# Antibody variants against a Donghicola DUF4440 domain-containing protein

Target, the DUF4440 domain-containing protein from Donghicola: MSIEDDRWRDEIEFWLSPSSFCKLRVAKDAVMVLPQARGIVHGADVLSVLGDADRWDQVSFSDEISLEHGDCFVLAYEARAEAEGRVYRALCSSTYCRSGDRWQMIAHHRNALD

Starting Fv, numbered sequentially along each chain: VH: DVQLQESGPSLVKPSQTLSLTCSVTGDSVTMGIRSWIRKFPGNRLEYMGYVITSNIKSYNPSLKSRISITRDTSKNQYYLDLNSVTTEDTATYYCANFNLGYWGQGTLVTVSA VL: DIVLTQSPATLSVTPGNSVSLSCRASQSVELRLHWYQQKSHESPRLLIKFASYRLSGIPSRFSGSGSGTDFTLSINSVETEDFGMYFCQQSYKTPYTFGGGTKLEIK

Computed backbone of the complex, before any changes:
């Protein structure tokens, strides 16, 4: 088991999991940058955006880069997500930080390619 | 319309390599979490491992260096290789898409002299 | 490895009655607990993911609850097509593991 492998699993789950699960895995003070949605959102607005977001059935990652720094882990990648005839592609980054024995997402960015 | 189908030998001799193919239709093998699971006699299930991308994989430590999971995107297939098998590897083998919960039909592999 | 203990091993029920199946983890798996059904001569199928999320197409009589170490799959008003094996599985920590299963059979 590696911290990197667990963070990539966390990332794919973030795309594919029910909103109720996602809300528990995102820090209360998280920041998201979603230019094709509500732009820059923080705190409670993040949970609202997660509740409104389209559900994806499948996702794949490419051009993966990761960086571990202290208690935080940064992922960068290109995503391709699909659901019911919809295709979404974006350049993404996420930052996870450890709080106690739990890892939570504190930042997420999606910049749509189309 | 998503279908997964396992294929490969039904009989393998001890010490050989067990090689299985999962053929995927209605879905891209590059998407989601692609897994291999086996069911031993007596209904015990074991999660063997998964691949998310060619670089992001997880294998059950009990299988250590004996296991390899790979994929071929041009054929829309992914593969299980299990080296140095023993009779304890006799099981029904399944490929599965973890996040959608779709499993193949399963293929019984017997390891016997 | 995280051990999942399912109880009871066998559960006999008359159709129309309700049942609860237990899965206990040897350490917290948070909400990363999933439930599968396997009927005779069929492949397993995912019923509930992340403790309580019922997949599309799964009858509403199935529901999941719990967090941490104690999880329950409930079937309200069991139907004849529900008989078979039920497995829990955790995805909190590699290696992922399955419970030993509960056989649901007609009384």
């Amino acid at each position: 088991m590696s911290i990197e492998d667990d963070r990539w699993r966390d990332e794919i789950e973030f795309w594919l999991s029910p909103s109720s699960f996602c809300k528990l895995r995102v820090a209360k003070d998280a920041v998201m940058v979603l230019p094709q949605a509500r732009g820059i959102v923080h705190g409670a607005d993040v949970l609202s955006v997660l509740g409104d977001a389209d559900r994806w059935d499948q996702v794949s990652f490419s051009d993966e880069i990761s960086l571990e720094h202290g208690d935080c882990f940064v992922l960068a990648y290109e995503a391709r997500a699909e659901a019911e005839g919809r295709v979404y592609r974006a350049l993404c980054s996420s930052t996870y930080c450890r709080s106690g024995d739990r890892w939570q997402m504190i930042a997420h960015h999606r910049n749509a390619l189309d | 319309d998503v279908q997964l189908q396992e294929s490969g030998p039904s009989l393998v001799k001890p010490s050989q390599t067990l090689s299985l193919t999962c053929s995927v239709t209605g879905d891209s093998v590059t998407m989601g979490i692609r897994s291999w699971i086996r069911k031993f006699p007596g209904n015990r299930l074991e999660y063997m491992g998964y691949v998310i991308t060619s670089n992001i994989k997880s294998y059950n430590p009990s299988l250590k260096s004996r296991i390899s999971i790979t994929r071929d995107t041009s054929k829309n297939q992914y593969y299980l290789d299990l080296n140095s098998v023993t009779t304890e590897d006799t099981a029904t083998y399944y490929c599965a898409n973890f996040n959608l919960g779709y499993w193949g039909q399963g293929t019984l592999v017997t390891v016997s002299a | 490895d995280i051990v999942l203990t399912q109880s009871p091993a066998t559960l006999s029920v008359t159709p129309g009655n309700s049942v609860s199946l237990s899965c206990r983890a040897s350490q917290s798996v948070e909400l990363r607990l999933h439930w599968y059904q396997q009927k005779s001569h069929e492949s397993p199928r995912l019923l509930i993911k992340f403790a309580s999320y019922r997949l599309s197409g799964i009858p509403s009589r199935f529901s999941g609850s719990g967090s941490g170490t104690d999880f329950t799959l409930s079937i309200n008003s069991v139907e004849t097509e529900d008989f078979g094996m039920y497995f829990c599985q955790q995805s909190y920590k590699t290696p992922y593991t399955f419970g030993g299963g509960t056989k649901l059979e007609i009384k």

All structures, and all gains, losses and ties in binding, were computed rather than measured.

## VL F50I

VL F50, in CDR-L2, lay against target E13, S17, P18 and F21. With isoleucine there, computed binding was essentially unchanged, so the starting design remained the template, the running best against which each variant was compared. I50 reached only target F21, suggesting that the ring's wider coverage was dispensable.

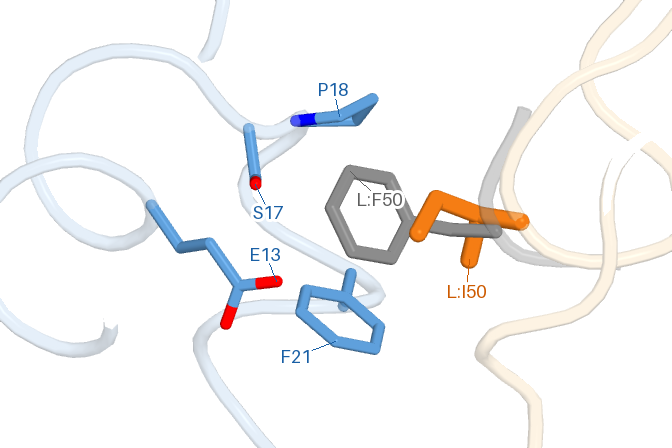
VL F50I near target E13, S17, P18 and F21, with the old side chain gray, the new one orange and target residues blue. Dashes in these pictures mark polar contacts in a single prediction; a bond that most other predictions lack is treated as absent in the text.

## VH G32I

VH G32, in CDR-H1, formed a backbone-to-backbone hydrogen bond with target V59. The predicted effect of isoleucine was strongly negative. No reliable pose emerged, but a branched side chain may have obstructed the close approach to the target's strand.

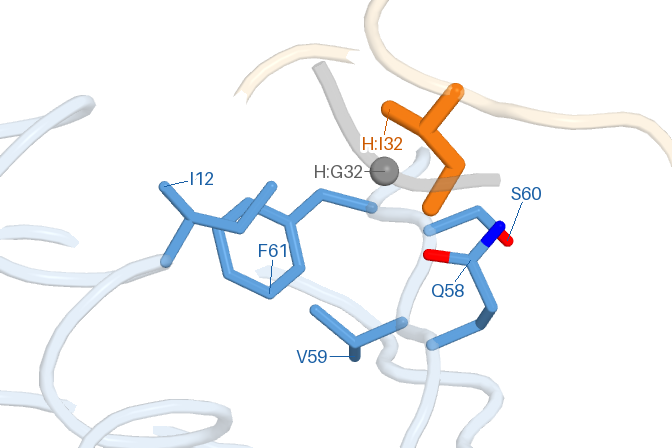
VH G32I, overlaid on the template's pose, with target I12, Q58, V59, S60 and F61.

## VL R32Q

VL R32, in CDR-L1, touched target F21 and formed salt bridges with D10 and E13, but sat near the positive R9 and R25. Glutamine raised computed binding, and this variant became the template. Q32 kept the F21 contact and hydrogen-bonded to target E13 and R25. A neutral amide probably suited this mixed-charge patch because it could pair with either charge without repulsion.

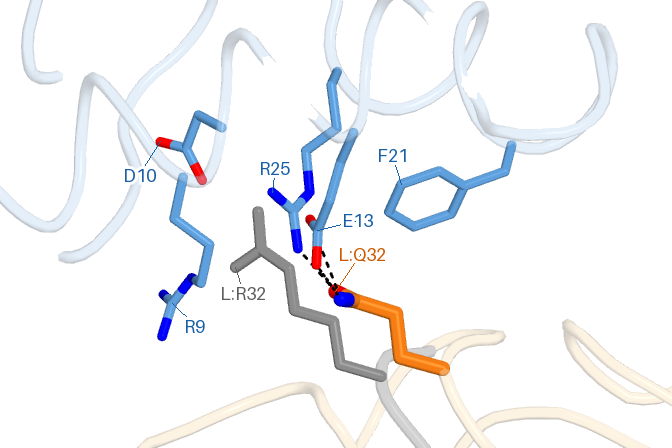
VL R32Q among target R9, D10, E13, F21 and R25.

## VH N55T and VL L31I

VH N55, in CDR-H2, had no persistent target contact, while VL L31 rested on target F21 and L24. Computed binding went up, and both changes were carried forward. I31 kept the same hydrophobic partners, and T55 hydrogen-bonded to target E64 as VH S54 stopped doing so. The hydroxyl may have been better placed, though neither change was tested alone.

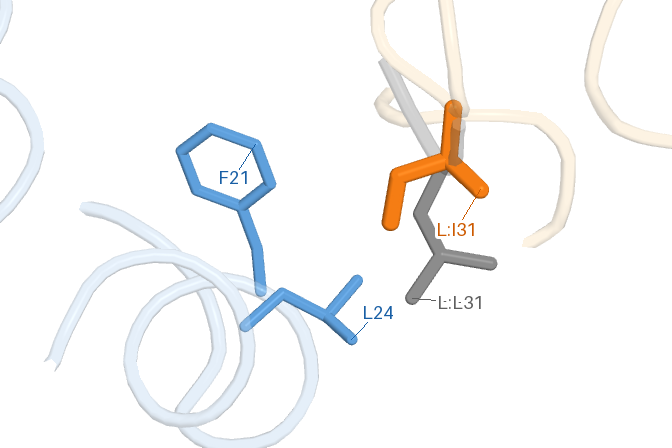
VL L31I beside target F21 and L24.

## VH I56R and VH S58F

In CDR-H2, VH I56 packed against target W8 and E64, and VH S58 grazed target M1 and D5. Computed binding fell sharply. R56 retained W8 and formed a salt bridge with target E4, but F58 found no stable partner and the VH T55 bond to E64 disappeared. The new charge pair apparently could not offset the disruption around E64.

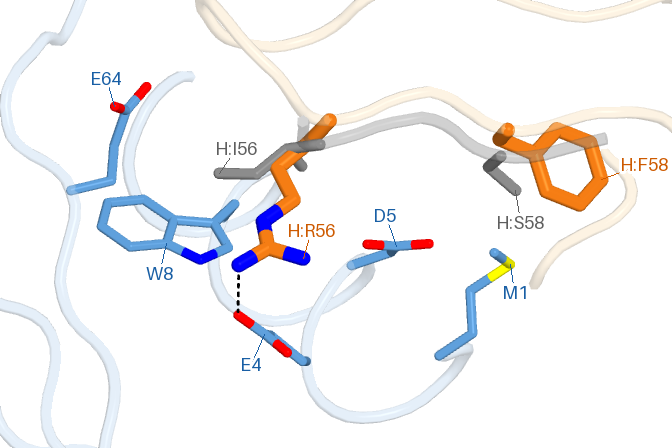
VH I56R and VH S58F with target M1, E4, D5, W8 and E64.

## VH Y59F and VH L100F

VH Y59 made only marginal contact with target M1, and VH L100, in CDR-H3, leaned on target Q58. The pair had a large negative predicted effect. The model gave no trustworthy pose, so crowding by a ring at VH 100 remained only a guess.

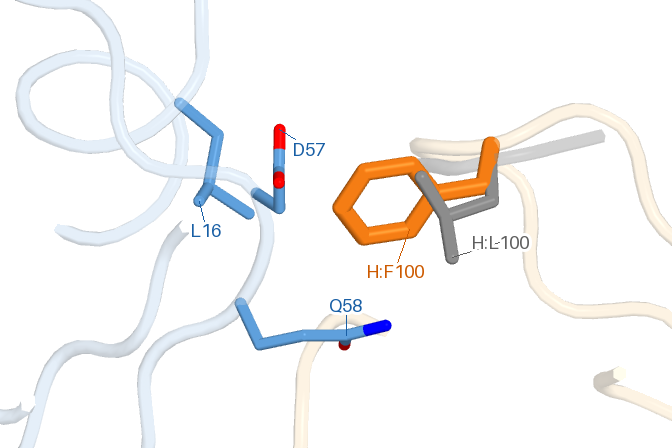
VH L100F near target L16, D57 and Q58.

## VH M31F and VH L100T

VH M31, in CDR-H1, spanned target Q58, V59, S60, R80 and E82, and VH L100 touched Q58. The predicted effect was positive, making this the new template. F31 covered the same strand surface except R80, while T100 only brushed Q58. The flat ring may have fitted the strands well, or the smaller threonine may have eased the approach.

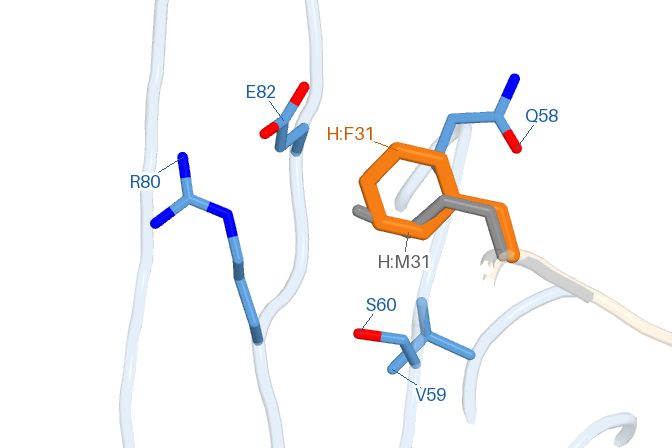
VH M31F against target Q58, V59, S60, R80 and E82.

## VH T53M and VL Y96N

VH T53 hydrogen-bonded to target E64, and VL Y96, in CDR-L3, to target R9. Computed binding dropped steeply. M53 packed against target W8, F61 and E64, but both VH 53 and VH T55 lost their bonds to E64, and N96 had no lasting contact. Leaving that carboxylate without these donors, or R9 less covered, could account for the drop.

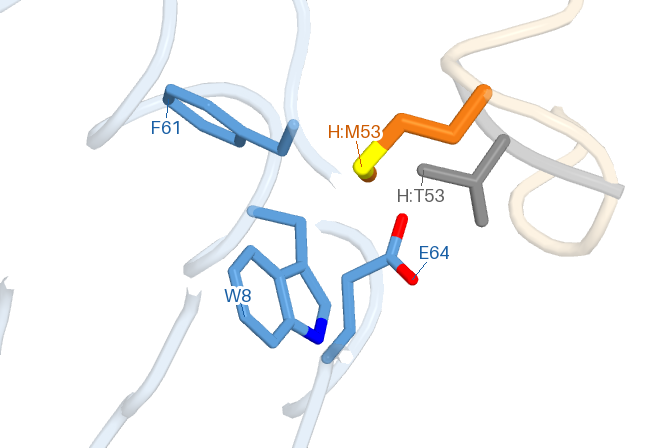
VH T53M with target W8, F61 and E64.

## VL Y53G and VL Y96F

VL Y53, in CDR-L2, rested on target P18, and VL Y96 was bonded to R9. The predicted effect was negative. F96 packed against R9, which gained a hydrogen bond from VH Y50. However, G53 lost P18, and VL I31 and Q32 lost target F21, so weakened hydrophobic packing was a plausible cause.

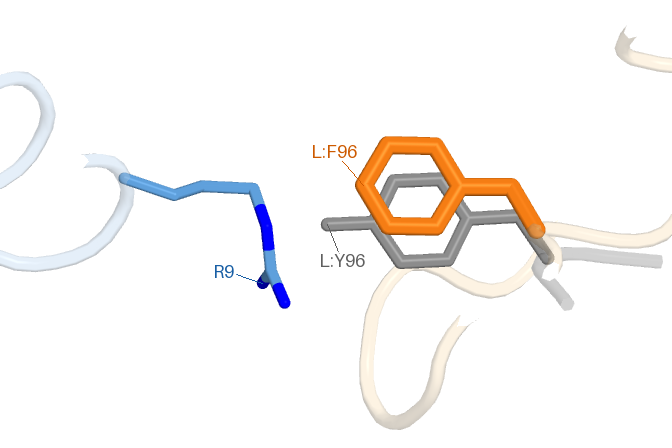
VL Y96F beside target R9.

## VL Y96L

VL Y96, with its hydrogen bond to target R9, was next changed alone. Computed binding rose, and leucine entered the template. L96 packed against R9, VH Y50 hydrogen-bonded to that arginine, and VH S58 gained a bond to target D5. A compact hydrophobic side chain may have supported R9 while leaving room for these interactions.

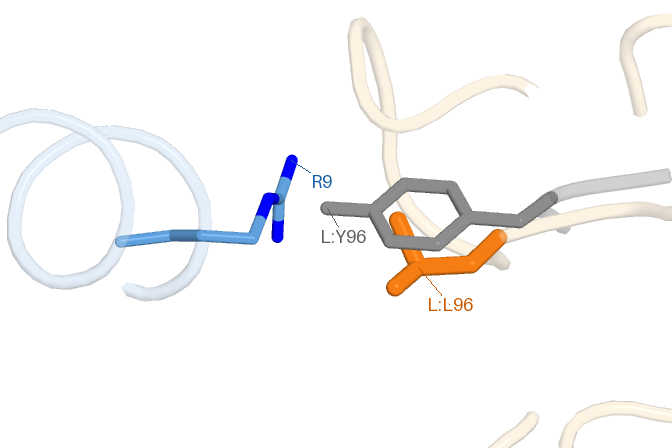
VL Y96L beside target R9.

## VH F31Q

VH F31 covered target Q58, V59, S60 and E82. Glutamine had a neutral predicted effect and was not retained. Q31 packed only against Q58 and V59 but added a hydrogen bond to the V59 backbone, which may have compensated for the smaller footprint.

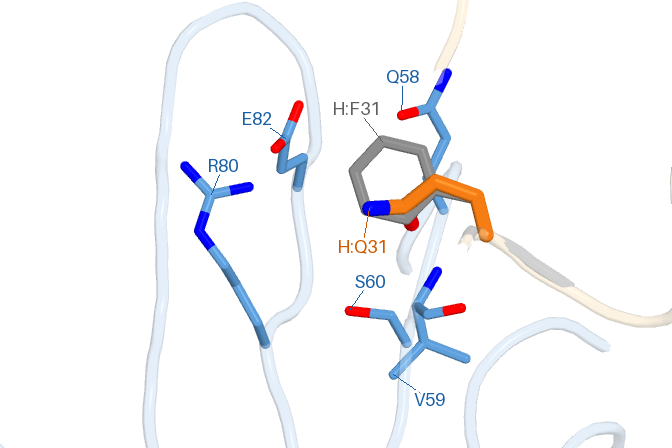
VH F31Q with target Q58, V59, S60, R80 and E82.

## VL E30K and VL K93N

VL E30, in CDR-L1, touched target L24 and formed salt bridges with R25 and R102, while VL K93 skimmed target D6 and R9. Computed binding went down. K30 lost both bridges and placed a positive charge near R102, whereas N93 remained peripheral. The charge reversal was the likelier cause, although it was not isolated.

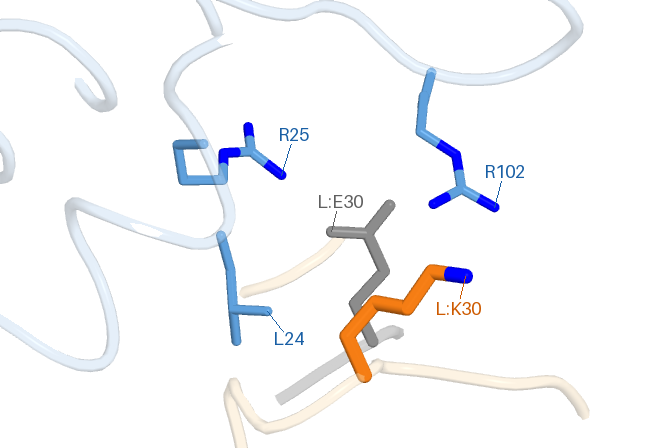
VL E30K near target L24, R25 and R102.

## VH N99Q and VL K93R

VH N99, in CDR-H3, hydrogen-bonded to target E13 and packed against L16, and VL K93 lay at the fringe near target D6 and R9. Computed binding held level, and the template stood. Q99 reproduced the asparagine's contacts, as might be expected of another amide. R93 bonded to the backbone of target D101 without evident net benefit.

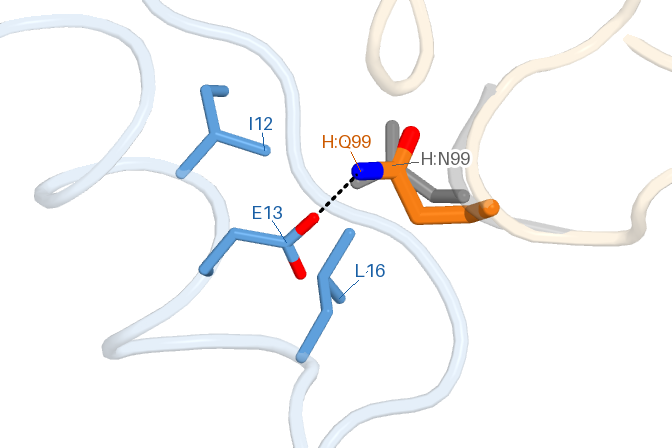
VH N99Q with target I12, E13 and L16.

## VH K57E and VL F50Y

VH K57 lightly touched target D5, and VL F50 covered target E13, S17, P18 and F21. Together the changes had a negative predicted effect. Y50 hydrogen-bonded to E13 and shifted onto target S20 and L24, giving up the F21 contact that isoleucine had preserved. That loss may have mattered, as may placing the acidic E57 near D5.

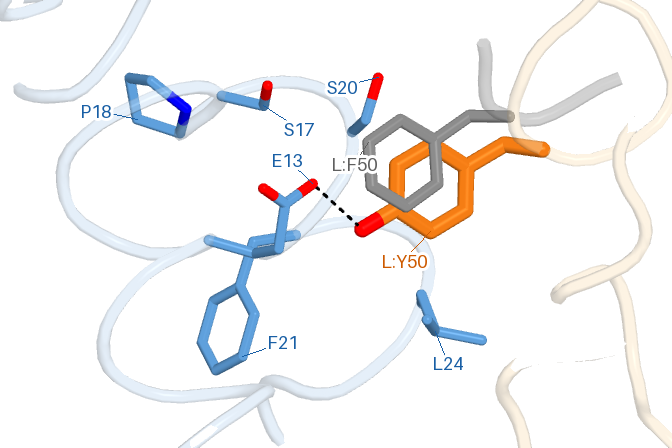
VL F50Y among target E13, S17, P18, S20, F21 and L24.

## VH F31I and VL L96F

VH F31 lay across target Q58, V59, S60 and E82, and VL L96 against target R9. A large decline in computed binding followed. I31 retained only Q58, without glutamine's compensating backbone bond. F96 still met R9, but VH S58 lost target D5. Poor strand coverage, the bulkier ring or both may have been responsible.

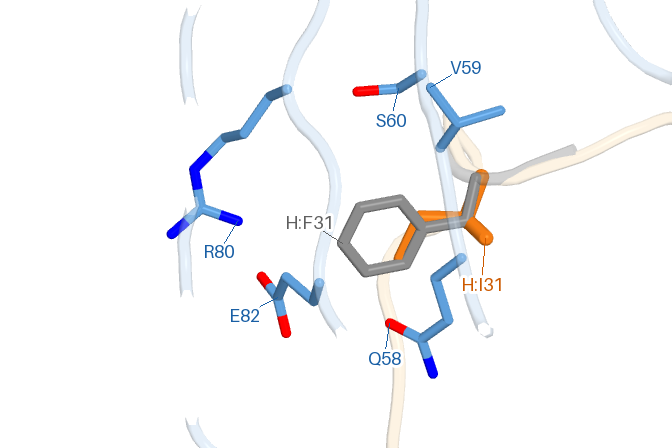
VH F31I with target Q58, V59, S60, R80 and E82.

## VL S91I

VL S91, in CDR-L3, hydrogen-bonded through its backbone to target R9. Isoleucine lowered computed binding. The bond survived, but VL I31 lost target F21, hinting that the added bulk disturbed nearby packing.

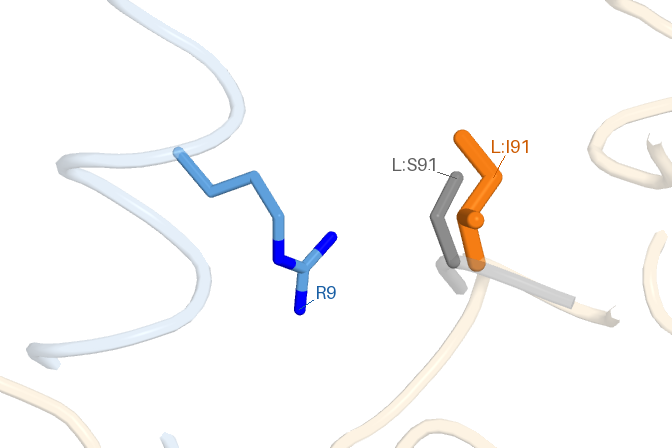
VL S91I beside target R9.

## VH S58W and VL F50I

VH S58 hydrogen-bonded to target D5, and VL F50 touched target E13, S17, P18 and F21. The predicted effect was about neutral, and neither change was kept. W58 packed against D5 without the bond, and I50 again held only F21. VL I31 lost F21 and VL T94 lost its bond to target R9, so the contacts did not readily explain the tie.

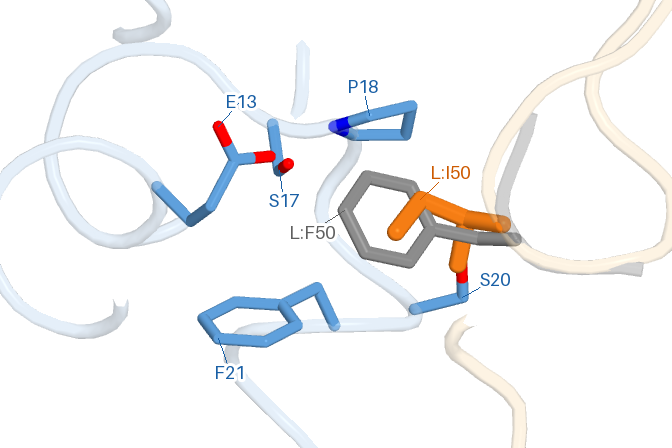
VL F50I with target E13, S17, P18, S20 and F21.

## Final design and target preferences

The best design was the template established by VL Y96L. It carried VH M31F, N55T and L100T with VL L31I, R32Q and Y96L. Its computed binding was far above that of the starting Fv, and its interface was predicted with confidence.

Final Fv: VH: DVQLQESGPSLVKPSQTLSLTCSVTGDSVTFGIRSWIRKFPGNRLEYMGYVITSTIKSYNPSLKSRISITRDTSKNQYYLDLNSVTTEDTATYYCANFNTGYWGQGTLVTVSA VL: DIVLTQSPATLSVTPGNSVSLSCRASQSVEIQLHWYQQKSHESPRLLIKFASYRLSGIPSRFSGSGSGTDFTLSINSVETEDFGMYFCQQSYKTPLTFGGGTKLEIK

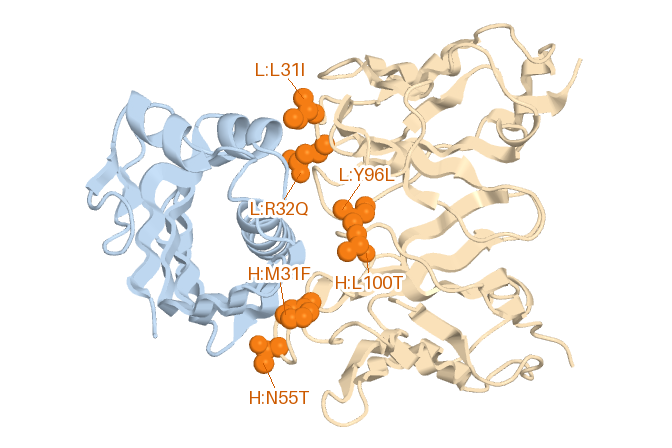
The final complex, with the target pale blue, the binder pale orange and side chains that differ from the start as orange spheres.

Along the target's Q58–S60 strand, the predictions favored glycine at VH 32 for backbone pairing, with phenylalanine or glutamine at VH 31. Around target E64, they favored the hydroxyls of VH T53 and T55, while VH I33, I52 and I56 covered the hydrophobic W8 and I12.

At target R9, the preferred arrangement was leucine at VL 96 and a small serine at VL 91, with VH Y50 supplying a hydrogen bond. Target E13 was met by amides at VH 99 and VL 32, and target R25 and R102 by the acidic VL E30. Target P18, F21 and L24 were covered by VL I31, F50 and Y53, with isoleucine also tolerated at VL 50.

The predictions argued against bulk at VH 32 or VL 91 and against positive charge at VL 32. Less certainly, since the changes came in pairs, they disfavored lysine at VL 30, isoleucine at VH 31, phenylalanine at VH 100 or VL 96, and losing the hydrogen bonds to target E64.